Changing a nanobody against a bacterial DUF4262 protein

Target, a DUF4262 domain-containing protein or one domain of it: METNERIVSRKIREDLRRYGWTVLSTVYHNVAFIHTLGLHWSYQHPDFEVLGLPEALGTALLNELAQRVKNGQRVRSGDLLEDVAEDVALWVTANPLDPEGTPLLNGRLRIIWPDNDGRYPWDADCEPCSRTQLLFPDSTMPNREELEAQALSQFALPT

Starting nanobody: QVQLQESGGGLVQSGGSLRLSCAASRNIGSFFSMGWYRQAPGNQRELVASISFTGRTKYVDSVKGRFTISRDIAENTVYLQMNSLNPEDTAVYYCKGRGSLDIRTEDYWGKGTQVTVSS

Folding the sequences together gives this model.
């Protein structure tokens, strides 16, 4: 009987050969965690990640972004993507801080999505479902100042 | 391939209400947005209402306050509740979904359902 590890390895190899990337899903701090693999090797571009979305939606989102990269678009920390979903602006950032304030230096770009009122996790009154994407669902929820500092620290001050 | 099937259209008197349904053959939870468009004879198709994956809604001005878009992800269905209908709302109403069920993002359209509002 084929093991789950072998099935996943075949998916990775086939996707990388066919498309230049694959999308993988797991759980991280009790939150769905979805990321690409292979964009760095295939297109000299950071891989993407997104937290807190259902697997099917997150996979579709990251495939769309990876297709844009394959087609020559460059996405950078600090970008605001307004043309992926109608009336939704997606914030792009280099990895946010963990609960201890340490940067998650995994080399991926995190996609931050707003709640249904257009509020991001660092905004007051952002709905809990959107705030779970910040990696603190089971220990502490950072206060507004910490969230704002985390977002701002993703951008170099001289730029 | 995604199939979108509208239902709930028909003939209604001015001031009446209708509820349109759009059943999808596959999981709409992977769609970035879904919406309703309409086209009257001799006119271009226009957006009526849309709902994003975050739940954020958008309406054309002429239907604000009268129409409500909603979705039920578990039932793979999008709805358009249409209240206070007037003859200018007469059109074929089309369901649209934008998303990716494989590698490419695409627009998916239903075949349309007729709404006729008599004076």
């Amino acid at each position: 009987m084929e093991t789950n590890e072998r099935i996943v390895s075949r998916k990775i190899r086939e996707d990388l050969r066919r498309y230049g990337w694959t999308v993988l899903s797991t759980v991280y701090h009790n939150v769905a965690f979805i990321h690409t693999l292979g964009l760095h090797w295939s297109y000299q571009h950071p891989d993407f990640e997104v937290l807190g979305l259902p697997e099917a939606l997150g996979t579709a989102l990251l495939n769309e972004l990876a297709q844009r990269v394959k087609n020559g678009q460059r996405v950078r920390s600090g970008d605001l993507l307004e043309d992926v979903a109608e009336d939704v602006a997606l914030w792009v950032t280099a990895n946010p801080l963990d609960p201890e304030g340490t940067p998650l230096l995994n080399g991926r770009l995190r996609i931050i999505w707003p709640d249904n009122d257009g509020r991001y996790p660092w905004d007051a009154d952002c709905e809990p479902c959107s705030r779970t994407q910040l990696l603190f669902p089971d220990s502490t929820m950072p206060n507004r100042e910490e969230l704002e500092a985390q977002a701002l620290s993703q951008f170099a001050l001289p730029t | 391939q995604v199939q979108l099937q509208e239902s709930g259209g028909g003939l209604v008197q001015s001031g009446g209400s209708l509820r349109l349904s759009c059943a999808a053959s596959r999981n709409i939870g992977s769609f970035f947005s879904m919406g309703w468009y309409r086209q009257a004879p001799g006119n271009q198709r226009e957006l009526v209402a849309s709902i994003s994956f975050t739940g954020r809604t958008k309406y054309v001005d002429s239907v604000k306050g009268r129409f409500t878009i909603s979705r039920d992800i578990a039932e793979n269905t999008v709805y358009l509740q249409m209240n206070s209908l007037n003859p200018e709302d007469t059109a074929v109403y089309y369901c649209k979904g934008r998303g990716s069920l494989d590698i490419r993002t695409e627009d998916y359209w239903g075949k349309g359902t007729q709404v006729t509002v008599s004076s």

All structures and binding effects described here were computed, and none was measured. Residues are numbered sequentially along each chain, without an antibody scheme.

The site combined a hydrophobic patch (target Leu57, Ala60, Leu61, Val84, Ala85, Val88 and Trp113) with polar and acidic surroundings. Binder Phe32 in CDR1 and Phe53 in CDR2 lay on the patch, while Arg56 in CDR2 reached the target loops at Asp87 and Asp117. In CDR3, Ile103 rested against target Tyr19, Trp21 and Asn63. Each variant was built on and compared with the reference, the best design so far.

Asn27Lys with Ile103Thr gave a large predicted loss. In CDR1, Asn27 had grazed target Ala56, and lysine found no steady partner. Thr103 kept target Tyr19 and made a backbone hydrogen bond to Asn63, but no longer packed on Trp21. Binder Arg56 and Thr105 also lost hydrogen bonds. Leaving Trp21 may have contributed.

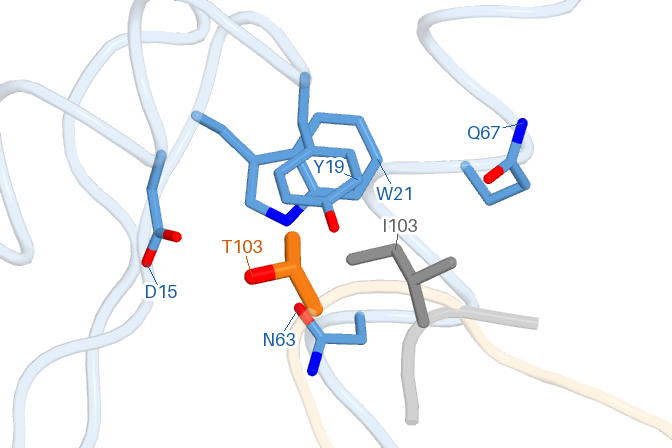
Ile103Thr near target Tyr19, Trp21 and Asn63, with the old side chain gray, the new one orange and target residues blue. Here and below, any dashes link polar atoms that lie close in one sampled model; the discussion ignores those that don't recur across predictions.

Phe32His with Gly55Tyr scored far below the reference and could not be placed reliably. Phe32 had covered much of the hydrophobic patch, which probably suits polar histidine less well. Tyrosine also added bulk in CDR2, where glycine had only brushed target Asn116.

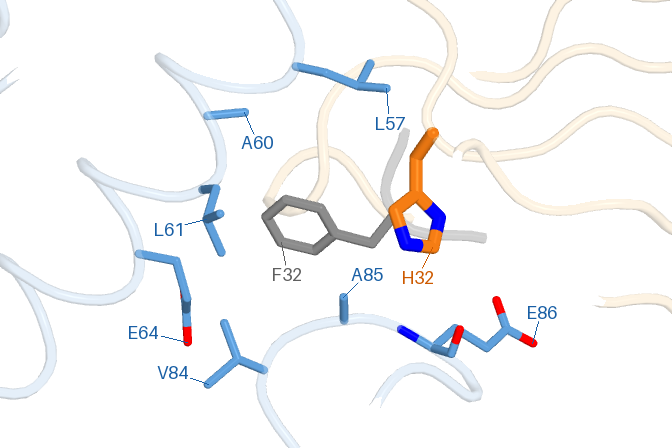
Phe32His with target Leu57, Ala60, Leu61 and Val84.

With Phe53Tyr and Arg56Gln, the modelled interface deteriorated sharply, leaving no dependable pose. Phe53 had sat among target Leu57, Ala85, Val88 and Trp113, where a hydroxyl might lack a partner. Glutamine gave up the reach and charge of Arg56, which had hydrogen-bonded to the backbone of target Asp87 and Asp117.

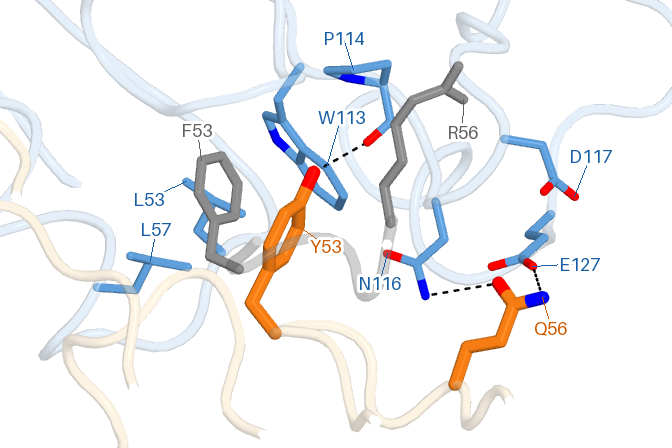
Phe53Tyr and Arg56Gln with target Leu57, Trp113, Asn116 and Asp117.

Ser30Val with Thr54Tyr brought a large predicted loss and an uncertain placement. Ser30 in CDR1 had packed against target Ala56, and Thr54 in CDR2 against Val88. Both replacements were larger, so crowding was a possible cause.

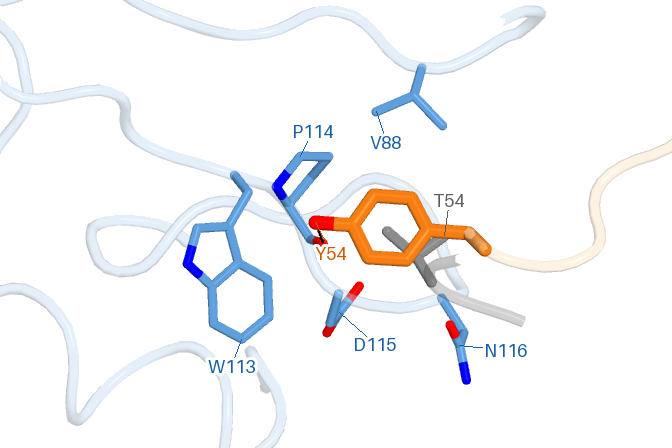
Thr54Tyr near target Val88, Trp113 and Asn116.

Ser30Phe with Arg56Tyr also fell far below the reference, without a credible pose. A ring replaced the small serine beside target Ala56, and another replaced a positive side chain beside acidic loops. Either could have been responsible.

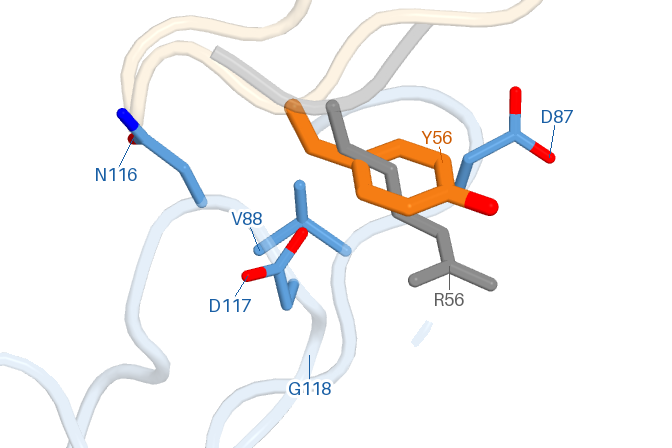
Arg56Tyr near target Asp87, Asn116 and Asp117.

Ser52Phe with Arg98Gly produced a large predicted loss, and the nanobody docked differently. Ser52 in CDR2 had lightly touched target Glu86 and Val88, whereas phenylalanine packed on Asp115 and Asn116. In CDR3, Arg98 had skimmed target Val84, and glycine skimmed Glu86. The ring may not have fitted the original arrangement.

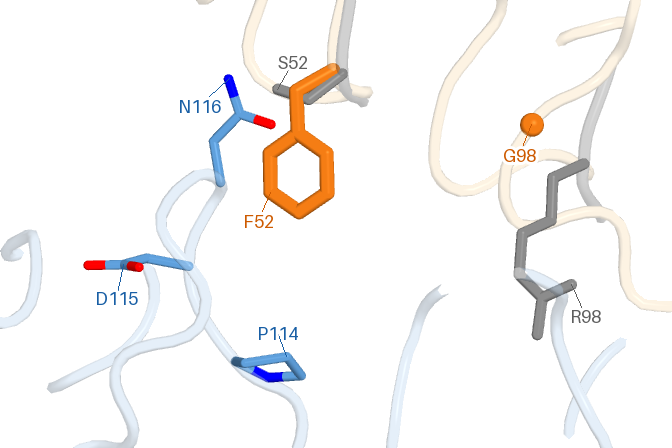
Ser52Phe and Arg98Gly with target Pro114, Asp115 and Asn116, the old binder laid onto the new pose.

Asp102His with Thr105Ser, both in CDR3, scored far below the reference and yielded no trustworthy pose. Asp102 had made only faint contact with target Asn63, and Thr105 had hydrogen-bonded to Glu64. Serine retains a hydroxyl, so these contacts did not explain the result.

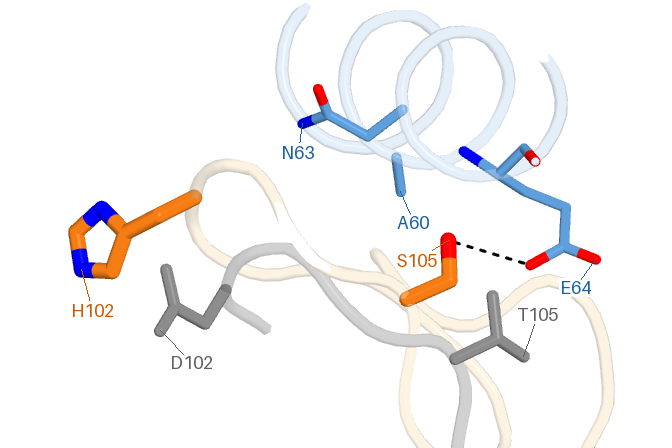
Thr105Ser and Asp102His with target Ala60, Asn63 and Glu64.

Thr54His with Ile103Arg gave a predicted loss despite new contacts. His54 kept target Val88 and reached Pro114, Asp115 and Asn116. Arg103 retained isoleucine's packing, formed a salt bridge with target Asp15 and hydrogen-bonded to Asn63. However, it approached the like charge of target Lys11, and binder Arg56 lost its bond to the Asp87 backbone. Those costs may have outweighed the additions.

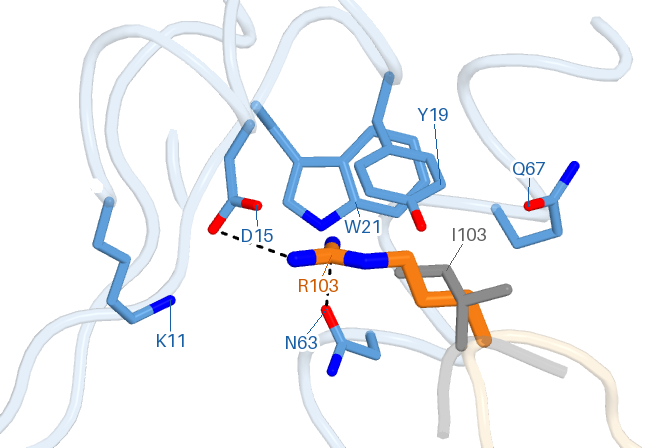
Ile103Arg among target Lys11, Asp15, Tyr19, Trp21 and Asn63.

With Ile103Asn and Thr105Val, the modelled interface improved, and this variant became the reference. Asn103 still packed on target Tyr19 and Trp21, and added a hydrogen bond to the Trp21 backbone, which isoleucine's side chain cannot make. Val105 traded threonine's bond to target Glu64 for packing on Asn63 and Glu64 and a backbone hydrogen bond to Gln67. Binder Ser100 gained a bond to Asn63, although Phe32 and Arg56 gave up some contacts. CDR3 plausibly fitted better, but neither change could be credited alone.

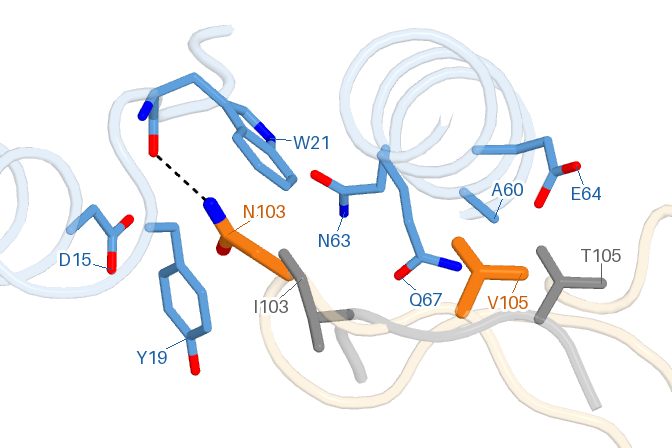
Ile103Asn and Thr105Val with target Tyr19, Trp21, Asn63, Glu64 and Gln67.

Asp102Asn with Asn103Pro led to a large predicted loss, with no reliable pose. Asp102 had been bonding to target Asn63 through its backbone. Proline removed the amide side chain that had engaged target Trp21, and its ring may have distorted the neighbouring backbone.

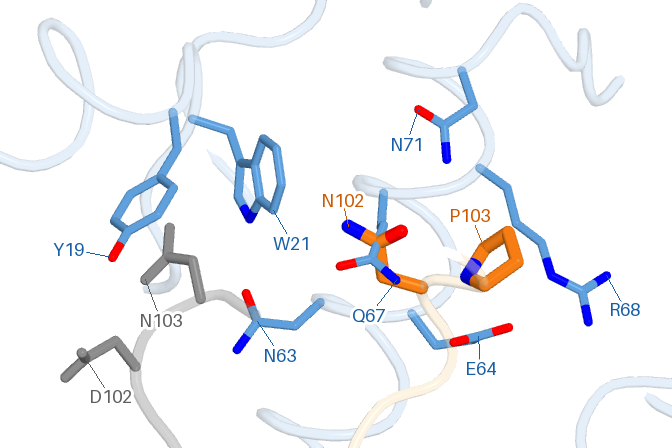
Asn103Pro and Asp102Asn with target Tyr19, Trp21 and Asn63, the variant laid onto the earlier design's pose.

Gly29Asp alone scored far below the reference. Both residues only grazed target Leu57, so direct contact explained little. Elsewhere, binder Phe32 regained target Ala85, but Phe53 lost Leu61 and Val105 lost its bond to Gln67. CDR1 may need glycine's flexibility here.

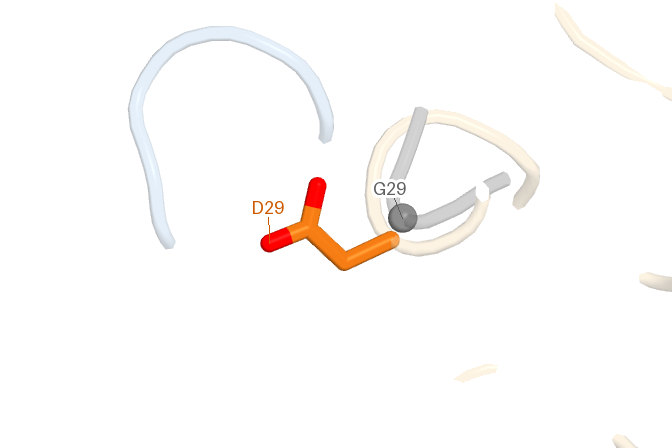
Gly29Asp, with no target residue close enough to be drawn.

Ser50Ala with Arg98Lys gave a predicted gain, and both were carried forward. In CDR2, Ala50 packed against target Glu86 where serine had hydrogen-bonded to it. Binder Ser33 now bonded to Glu86, and Ser52 packed on Ala85 and Glu86. Lys98 scarcely reached target Glu64, with which arginine had formed a salt bridge in the previous reference. A better fit around Glu86 may have outweighed that loss.

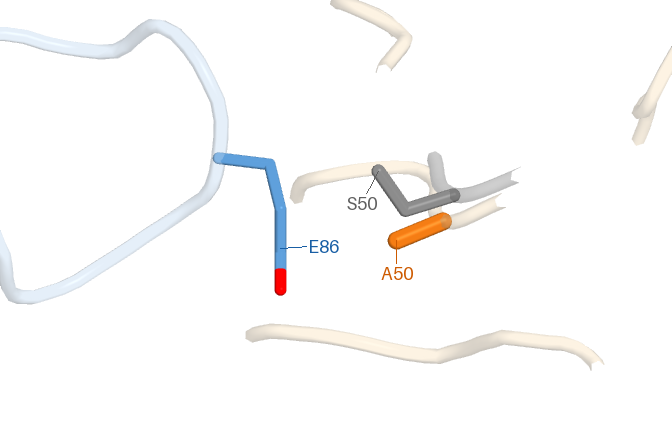
Ser50Ala beside target Glu86.

The modelled interface deteriorated greatly with Gly29Trp and Asn103Tyr. Trp29 reached target Pro54 and made a backbone bond with Leu57, but binder Ser30 left Ala56. Tyr103 hydrogen-bonded to target Lys11 and Asp15 and kept Tyr19 while abandoning Trp21, and binder Asp102 lost its bond to Asn63. The large rings seemed to gain peripheral contacts at the expense of existing ones.

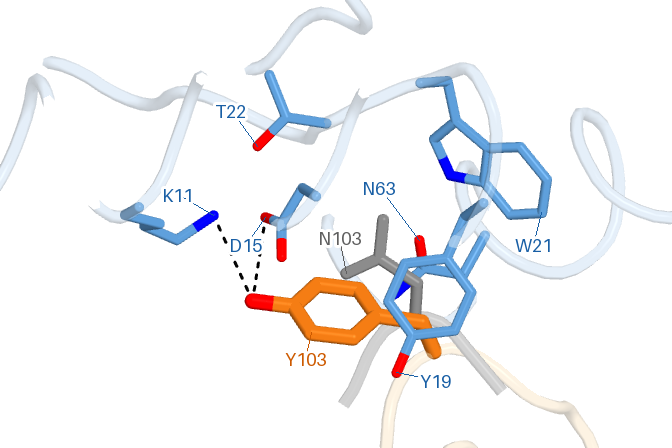
Asn103Tyr with target Lys11, Asp15, Tyr19 and Trp21.

Phe32Ile alone scored above the reference and replaced it. Isoleucine kept the packing on target Ala60, Leu61 and Val84 but no longer touched Glu64. Binder Lys98 now formed a salt bridge with Glu64, though near the like charge of target Arg68, and binder Arg56 regained packing on Asn116. The smaller hydrophobic side chain probably covered the patch while leaving room for lysine.

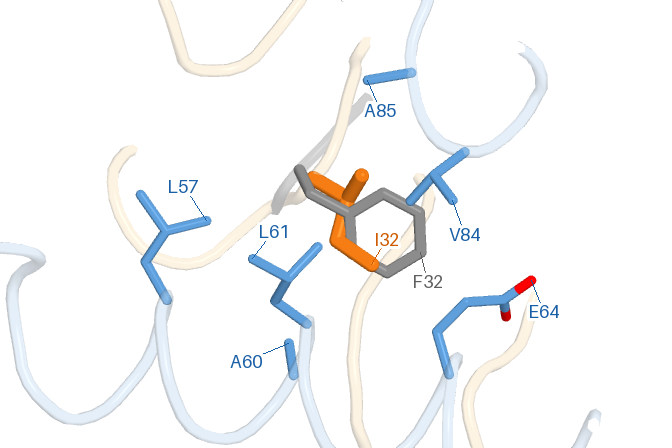
Phe32Ile with target Ala60, Leu61, Glu64 and Val84.

Phe31Glu caused a large predicted loss and left the pose unresolved. Phe31 had only brushed target Leu57, too little to explain this. Its ring may have supported CDR1, or the acidic target may have disfavored another negative charge.

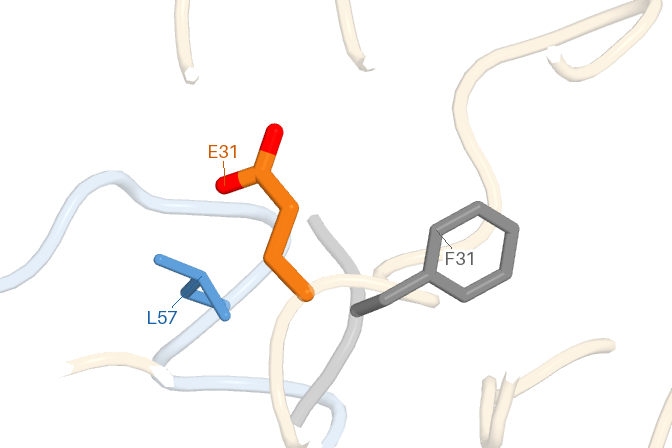
Phe31Glu near target Leu57.

The best design carried Phe32Ile, Ser50Ala, Arg98Lys, Ile103Asn and Thr105Val. It scored far above the start, with a confidently predicted interface.

Final nanobody: QVQLQESGGGLVQSGGSLRLSCAASRNIGSFISMGWYRQAPGNQRELVAAISFTGRTKYVDSVKGRFTISRDIAENTVYLQMNSLNPEDTAVYYCKGKGSLDNRVEDYWGKGTQVTVSS

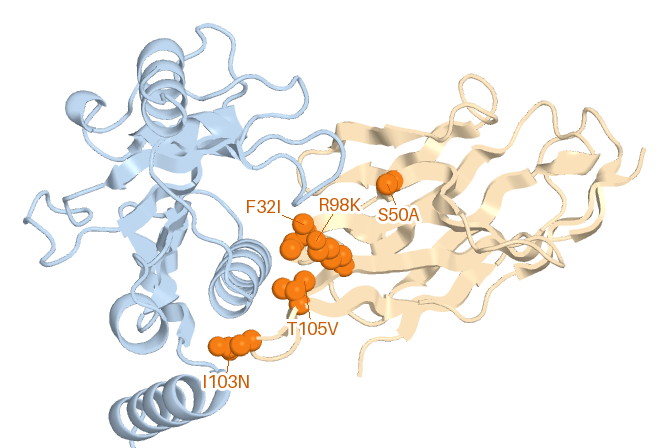
The final complex, with the target pale blue, the binder pale orange and side chains differing from the start as orange spheres.

The predictions favored hydrophobic side chains on the central patch: a compact isoleucine at binder position 32 for target Ala60, Leu61 and Val84, with Phe53 retained against Leu57, Val88 and Trp113. Around it, the best model placed positive binder residues at acidic partners, Arg56 at target Asp87 and Lys98 at Glu64, and small ones, Ser33 and Ala50, at Glu86. In CDR3, the predictions favored the small amide of Asn103 at target Trp21 together with nonpolar Val105 against Asn63 and Glu64, while binder Ser100 and Asp102 hydrogen-bonded to Asn63.

They disfavored acidic replacements for binder Gly29 and Phe31, although both barely met the target. Variants that removed Arg56 or put bulkier residues at binder positions 29, 30, 52, 54, 55 or 103 also scored lower, but most evidence came from paired changes, so these cautions were less certain.